Redesigning a small helical binder against an antibiotic biosynthesis monooxygenase

The target is an antibiotic biosynthesis monooxygenase from Alcaligenaceae, possibly one domain of a longer protein, and the binder is an 82-residue minibinder. Structures and binding outcomes alike were computed from predicted interfaces, and nothing here has been measured.

Target sequence: MFVNLIYFPEIKKGKEEAFLAWFDESNRRLSSFPGFVRRTLLEPVSAGQYVGLIEHASKKTFMDMHHSPTQAELRMLGRSIFDGEPDPQFYEIVRGV
Starting binder sequence: MTDEELRALAVEYGEMFQDRGVDGDEAVALYKFFLKMSSKKKKKLLKLMKKLLKEFDKMDPKTREKEFKAVLDEAKKLAKNS

Computed backbone of the complex, before any changes:
């Protein structure tokens, strides 16, 4: 299973509701792609940043979604929310239950 | 040109405007007007956006804001007549 931890930069003042709505819309639109498992938003317990946890069946299915026109549209729509760029980090699950 | 291809160009041009300092809320508004248009009007707006982008790097920030607002106003008119 392939995992993307996407580290969101600081959310612009007054954009918190727009960010949550944008993440929910991203979930709705991206959940129909082959290989989709789950998308969750993690709020920091202490100081820190929001993290998106994206799970896919494989690197290939993730990259097909990641490079899709749908993802490009969502990226364009979301740029007004952030001071900076989201930082995706990629993992494969090697142990778990 | 398919509707999906027209949208892909609008997304690309929207990113290029934002790279050049256009306010993100205004770029999103332009895209939302674009989505409401007929194919003919979508092509007309894309031509205006491309023309502006060709000259954008030569403009100061105040002129960029004025010229982008003019394109946004035109998009609003086109969307109402769709």
């Amino acid at each position: 299973m392939f995992v993307n931890l996407i580290y969101f930069p600081e959310i612009k003042k007054g954009k918190e509701e727009a960010f949550l709505a944008w993440f929910d819309e991203s979930n709705r639109r991206l959940s129909s792609f082959p290989g989709f498992v789950r998308r969750t938003l993690l709020e920091p317990v202490s100081a820190g940043q929001y993290v998106g946890l994206i799970e896919h069946a494989s690197k290939k299915t993730f990259m097909d979604m990641h490079h899709s026109p749908t993802q490009a549209e969502l990226r364009m729509l979301g740029r007004s929310i952030f001071d900076g760029e989201p930082d995706p980090q990629f993992y494969e699950i090697v142990r778990g239950v | 040109m398919t509707d999906e291809e027209l949208r892909a160009l609008a997304v690309e041009y929207g990113e290029m405007f934002q790279d050049r300092g256009v306010d993100g809320d205004e770029a999103v508004a332009l895209y939302k007007f674009f989505l409401k248009m007929s194919s003919k009007k979508k092509k007309k707006l894309l031509k205006l956006m491309k023309k502006l982008l060709k000259e954008f790097d030569k403009m100061d920030p105040k002129t960029r804001e004025k010229e982008f607002k003019a394109v946004l106003d035109e998009a609003k008119k086109l969307a109402k007549n769709s």

The binder sat against a target helix running from Ala72 to Ser80, with Lys15 on a loop nearby. From the binder's first helix, Val11 packed on target Ala72, Glu73 and Met76. Glu15 formed a salt bridge with Arg79, its side chain hydrogen-bonded to the backbone of Met76, and its own backbone hydrogen-bonded to Arg79. Gln18 also reached the Met76 backbone and packed on Arg79, while Asp19 formed a second salt bridge with Arg79. From the second helix, Asp25 paired with Lys15, Val28 packed on Leu77, and Tyr31 packed on Glu73 and Met76 and hydrogen-bonded to Glu73. Each mutant below is compared with the incumbent, the best design up to that point.

The opening mutant was Asp19→Leu + Tyr31→Asn. It replaced the salt bridge to target Arg79 and the tyrosine that touched Glu73 and Met76. It was predicted to bind far more weakly, so the starting design stayed the incumbent. The model did not place the mutant with confidence, so no new contacts can be read. Leucine has no charge to offer Arg79, which may be part of the reason.

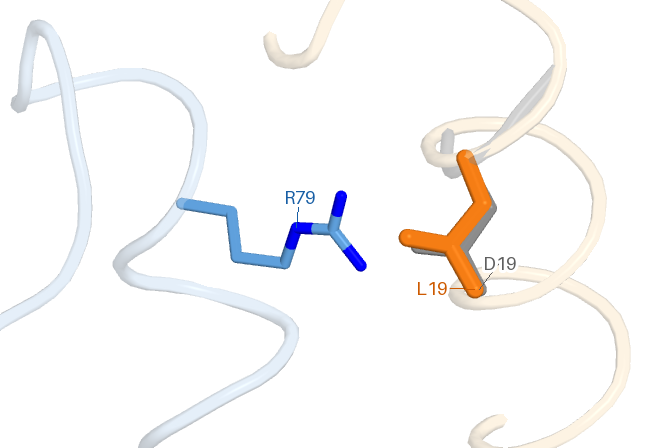
Close-up of Asp19→Leu laid onto the earlier design's pose, with the old side chain in gray, the new one in orange and target Arg79 in blue. Here and below, any dashes link polar atoms that lie close in one sampled model; a bond that most other predictions lack is treated as absent in the text.

Next came Val11→Leu + Glu15→Trp + Asp19→Ser + Gly24→Arg. Val11 packed on Ala72, Glu73 and Met76, Glu15 and Asp19 both paired with Arg79, and Gly24 only grazed Ser80. Computed binding went down sharply, and the incumbent was kept. Again there was no reliable pose. Two negative charges facing Arg79 had gone at once, a likely cost, though the four edits cannot be separated.

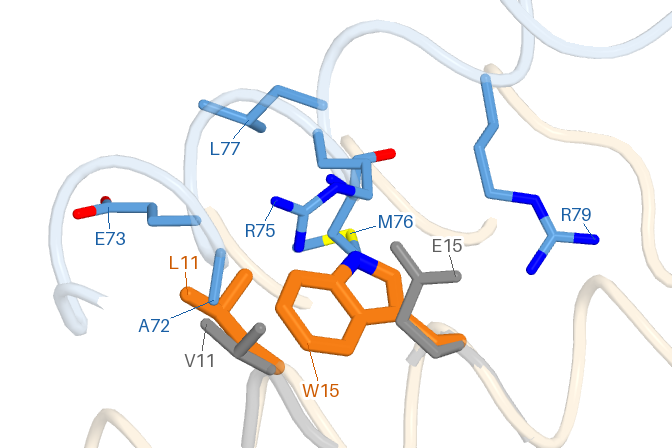
Close-up of Val11→Leu and Glu15→Trp laid onto the earlier design's pose, near target residues Ala72, Glu73, Met76 and Arg79.

The mutant Val28→Ala + Leu30→Val changed one residue that packed on target Leu77 and another, Leu30, that had no lasting contact with the target. It was predicted to bind better and became the new incumbent. Ala28 made only a faint contact with Leu77, and Val30 still made none. The contacts do not explain the gain.

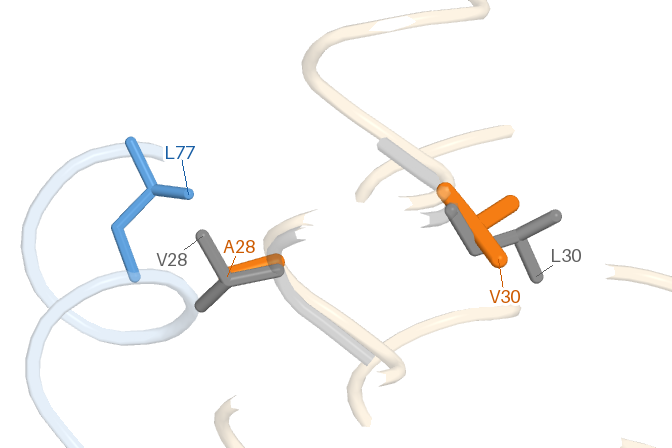
Close-up of Val28→Ala and Leu30→Val, with target Leu77.

On that design, Val11→Glu + Glu15→Asp + Asp19→Ser + Tyr31→Glu was tried. Val11, Glu15 and Asp19 held their earlier contacts, and Tyr31 now packed on Leu77 as well as Glu73 and Met76, keeping its hydrogen bond to Glu73. By the model, this mutant was much less likely to bind, and the incumbent stood. Its pose was not trustworthy. Two of the new side chains brought negative charge towards target Glu73, where repulsion is a plausible problem.

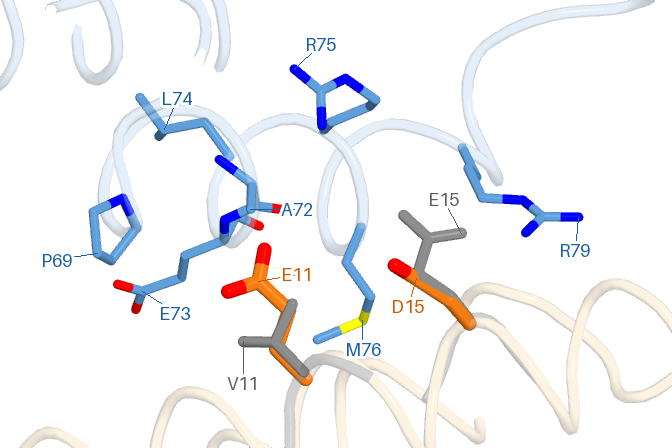
Close-up of Val11→Glu and Glu15→Asp laid onto the earlier design's pose, near target residues Ala72, Glu73, Met76 and Arg79.

Gly14→Glu + Leu35→Val altered two positions at the edge of the contact, where Gly14 lightly touched Met76 and Leu35 lightly touched Glu73. The mutant was predicted to bind worse and was not carried forward. Glu14 did pack on Met76, but Val35 lost its touch, and the hydrogen bonds from Glu15 and Gln18 to the Met76 backbone disappeared. The larger side chain at 14 may have disturbed those neighbors.

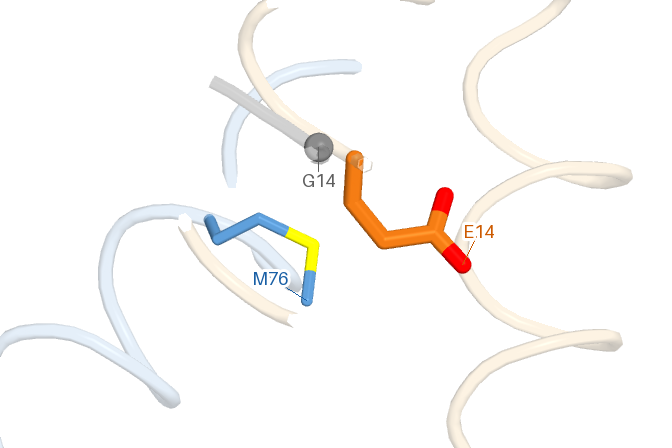
Close-up of Gly14→Glu, with target Met76.

In Asp19→Glu + Asp25→Pro, the first edit kept the negative charge that paired with Arg79, while the second replaced an aspartate bound to Lys15 by a salt bridge and to Ser80 by a hydrogen bond. Computed binding fell by a large margin, leaving the incumbent in place. No dependable contacts emerged. Proline cannot supply the charge that Lys15 had been paired with, a likely contributor.

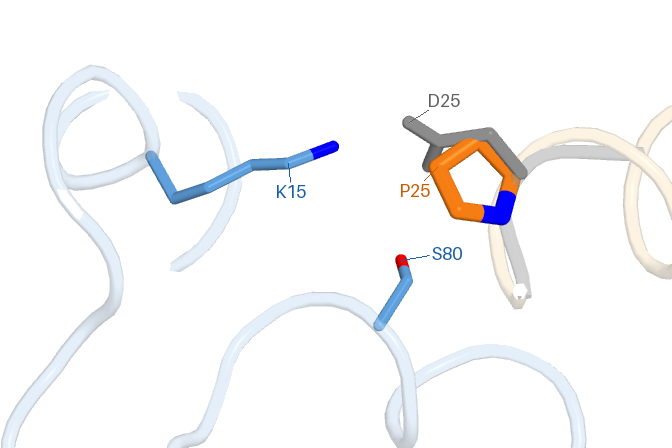
Close-up of Asp25→Pro laid onto the earlier design's pose, with target Lys15 and Ser80.

Tyr31→Phe + Leu35→Lys removed the hydroxyl group from the tyrosine that hydrogen-bonded to Glu73, and put a charge at a position that only brushed Glu73. The prediction was far weaker binding, and the incumbent remained. Phe31 still packed on Glu73, Met76 and Leu77, but without the hydrogen bond. Binder Arg7 gained a salt bridge with Glu73 while coming close to the like charge of target Arg29. The missing hydrogen bond probably mattered, although Lys35 shares the blame.

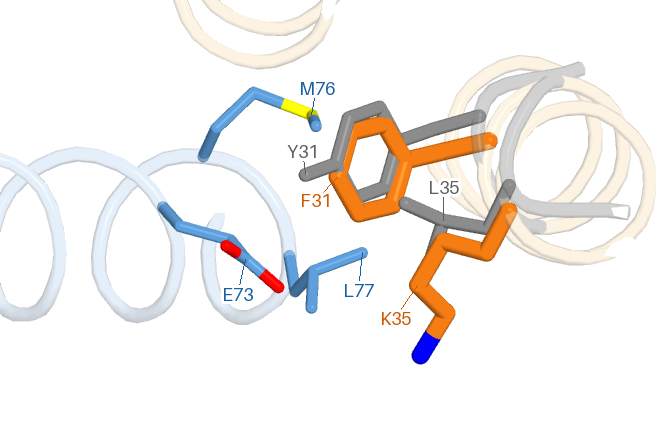
Close-up of Tyr31→Phe and Leu35→Lys, with target Glu73, Met76 and Leu77.

With Glu15→Gln + Gln18→Ile, the edits fell on the two side chains that hydrogen-bonded to the Met76 backbone; Glu15 also paired with Arg79, and Gln18 packed on it. This mutant was predicted to bind more weakly, and the incumbent was retained. The binder shifted. Gln15 hydrogen-bonded to Arg79 and Ile18 packed on Met76 and Arg79, but Asp19 lost its salt bridge with Arg79, and Asp25 exchanged Lys15 for Lys12. Arg79 was left without a charged partner, which may explain the loss.

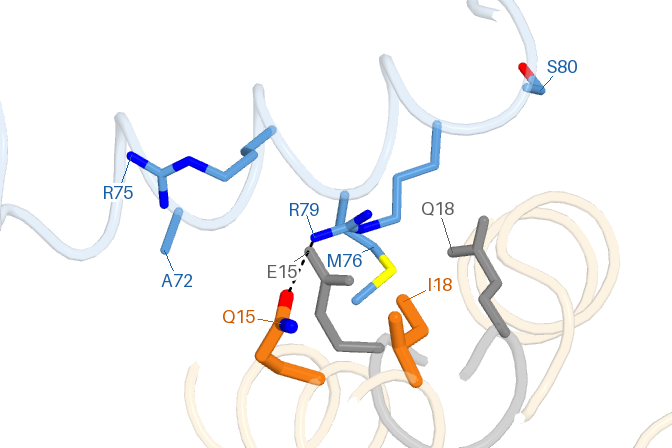
Close-up of Glu15→Gln and Gln18→Ile, with target Met76, Arg79 and Ser80.

Asp19→Thr + Tyr31→Met again touched the Arg79 salt bridge and the tyrosine packed on Glu73, Met76 and Leu77. Computed binding went far down, and the incumbent held. The model gave no firm pose. Methionine can pack but cannot replace tyrosine's hydrogen bond to Glu73, one possible reason among the two edits.

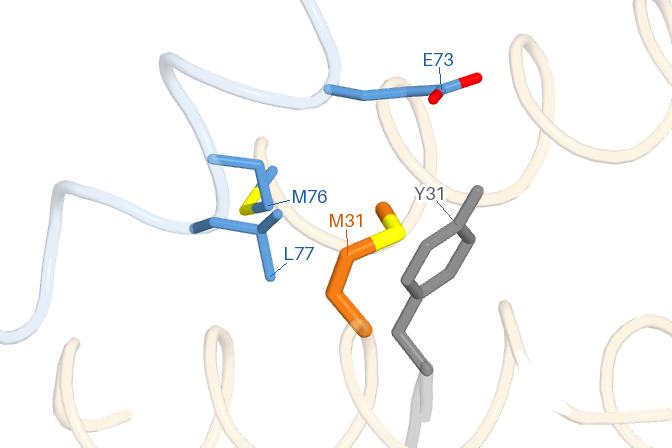
Close-up of Tyr31→Met, with target Glu73, Met76 and Leu77.

Glu15→Trp + Gln18→Thr replaced the same pair of Met76 backbone partners, this time with a large aromatic and a small polar residue. The mutant was much less likely to bind, by the model, and was dropped. Its placement was uncertain. Tryptophan is bulky and cannot form a salt bridge with Arg79, so it fits poorly with what Glu15 had been doing.

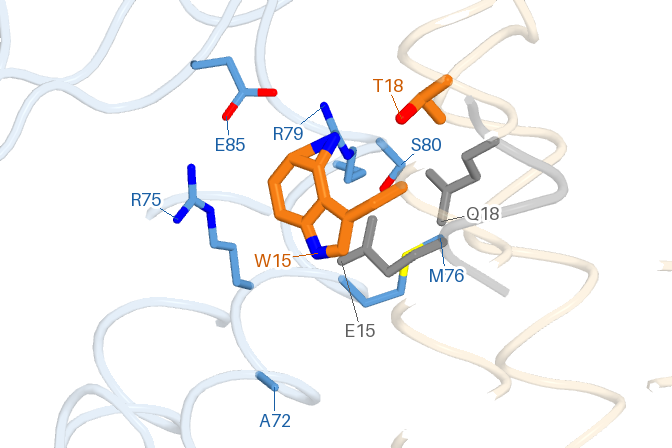
Close-up of Glu15→Trp and Gln18→Thr, with target Met76, Arg79 and Ser80.

Four contact residues changed in Val11→Ile + Asp19→Glu + Asp25→Gly + Tyr31→Phe: the valine on Ala72, Glu73 and Met76, the partner of Arg79, the partner of Lys15 and Ser80, and the tyrosine on Glu73. It was predicted to bind far worse, and the incumbent was unchanged. No pose could be relied on. Glycine left Lys15 without its charged partner, a probable cost, but the other edits may have contributed.

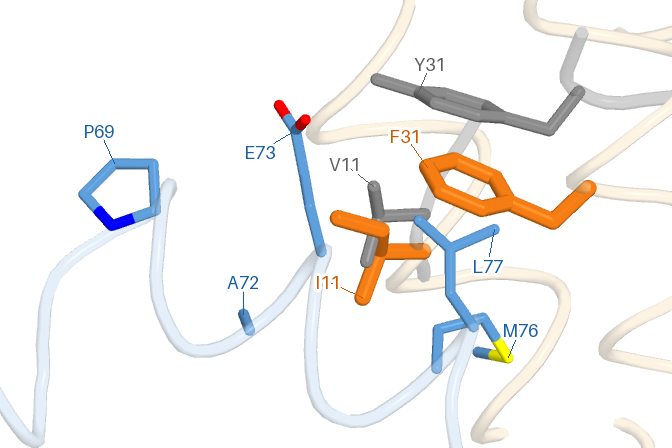
Close-up of Val11→Ile and Tyr31→Phe, with target Ala72, Glu73, Met76 and Leu77.

Glu15→Gln + Asp19→Ala affected both binder residues that formed salt bridges with Arg79. Predicted binding was much weaker, so the incumbent stayed. The contacts could not be resolved. Neither new side chain carries a charge, which likely left Arg79 unpaired.

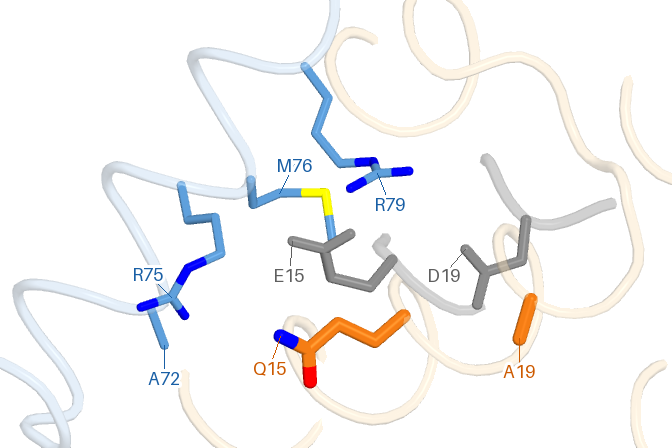
Close-up of Glu15→Gln and Asp19→Ala, with target Met76 and Arg79.

Gly24→Gln + Asp25→Gln changed a glycine that skimmed Ser80 and the aspartate that bound Lys15 and Ser80. Computed binding dropped heavily, and the incumbent was kept. The model was again unsure of the pose. Glutamine is polar but uncharged, so it could not have kept the salt bridge with Lys15.

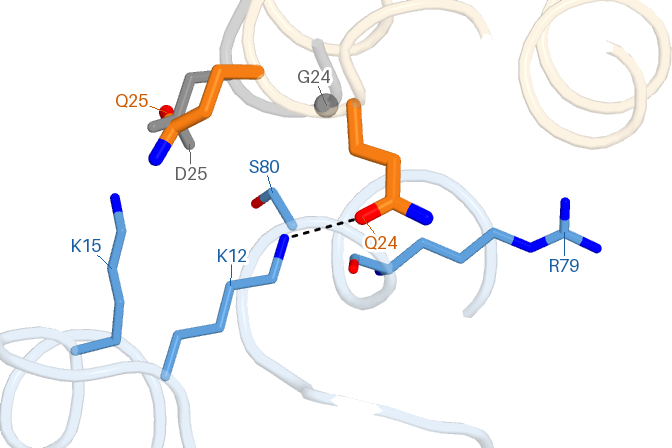
Close-up of Gly24→Gln and Asp25→Gln, with target Lys12, Lys15, Arg79 and Ser80.

Gln18→Tyr + Arg20→Asn replaced the glutamine that packed on Arg79 and hydrogen-bonded to the Met76 backbone, along with an arginine that had no lasting target contact. The mutant was predicted to bind more tightly and became the incumbent. The binder shifted: Tyr18 packed on Arg79, Arg7 paired with Glu73, Asp25 added Lys12, and Ala28 packed on Ser80. In exchange, Asp19 lost its salt bridge with Arg79, and Glu15 lost both hydrogen bonds. The wide aromatic face of tyrosine may suit the long side chain of Arg79.

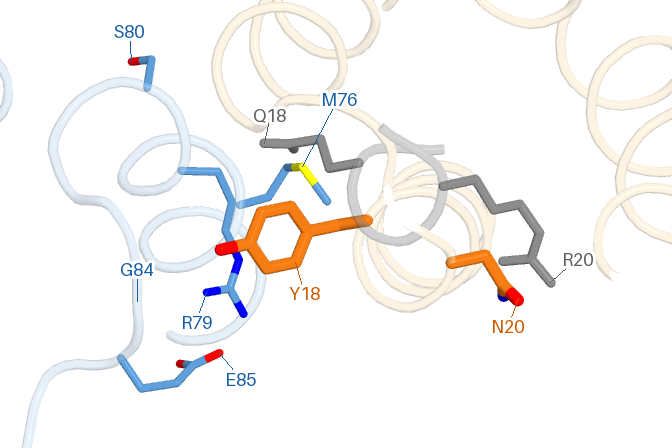
Close-up of Gln18→Tyr and Arg20→Asn, with target Met76, Arg79, Ser80 and Glu85.

From this shifted pose, Arg7→Lys + Asp25→Gln + Ala27→Ser + Ala28→Gln was built. Arg7 paired with Glu73, Asp25 with Lys12 and Lys15, Ala27 skirted Met76, and Ala28 packed on Ser80. It was predicted to bind far more weakly and was set aside. The new contacts were too uncertain to interpret. Losing the negative charge between two lysines is a likely factor, not an isolated one.

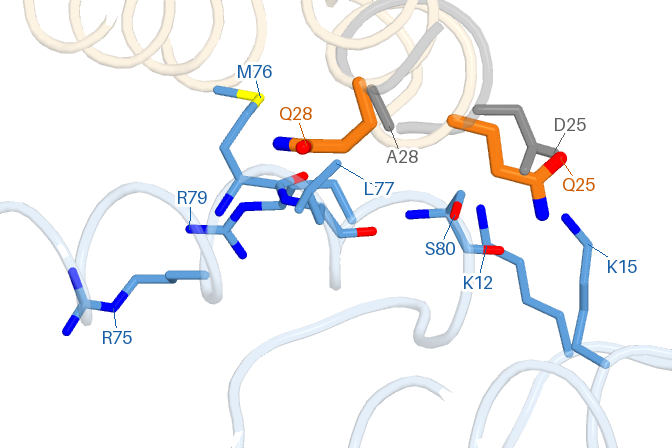
Close-up of Asp25→Gln and Ala28→Gln laid onto the earlier design's pose, with target Lys12, Lys15, Leu77 and Ser80.

Glu4→Ala + Glu12→Lys + Ala28→Val + Ser38→Asn combined three positions that had no lasting target contact with Ala28, which packed on Ser80. Computed binding went up, and this mutant became the incumbent. Val28 packed on Met76, Leu77, Arg79 and Ser80, and Glu15 regained its hydrogen bond to the Met76 backbone, while Arg7 lost its salt bridge with Glu73 and Lys32 its packing on Leu77. Valine's larger nonpolar surface may have helped, though the other three edits cannot be ruled out.

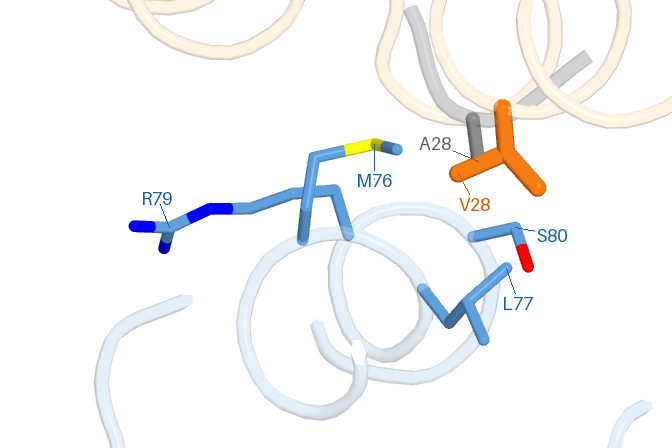
Close-up of Ala28→Val, with target Met76, Leu77, Arg79 and Ser80.

That mutant was the best design overall, predicted to bind far better than the starting one.

Final binder sequence: MTDAELRALAVKYGEMFYDNGVDGDEAVAVYKFFLKMNSKKKKKLLKLMKKLLKEFDKMDPKTREKEFKAVLDEAKKLAKNS

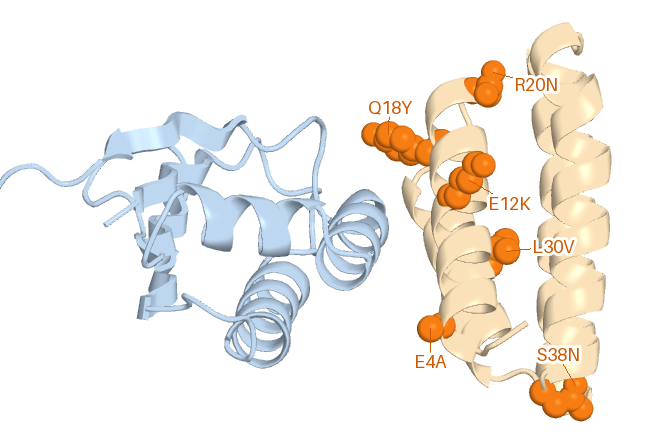
The whole final complex, with the target in pale blue, the binder in pale orange and the side chains that differ from the start as orange spheres.

The predictions favor a binder that meets this target's helix with a few well-chosen side chains. Position 25 should be negatively charged, to pair with Lys12 and Lys15: proline, glycine and glutamine there all came with large predicted losses, always beside other edits. Position 15 is best left as glutamate, which serves both Arg79 and the Met76 backbone; aspartate, glutamine and tryptophan all appeared in weaker mutants. Position 31 favors tyrosine, which packs on Met76 and Leu77 and hydrogen-bonds to Glu73, and phenylalanine did not make up for it. Position 11 favors valine, though its replacements were never tested alone. Position 18 favors tyrosine against Arg79 over isoleucine or threonine, with the same caution.

Position 28 depends on its surroundings. Alanine replaced valine in one improved mutant, and valine returned in another after the binder had shifted, so a small nonpolar residue is the safer choice. Changes to Asp19 accompanied losses in the original pose, yet the final design does without its salt bridge, so its present value is unclear. What to avoid is uncharged residues facing the lysines, added negative charge near Glu73, and several contact residues changed at once.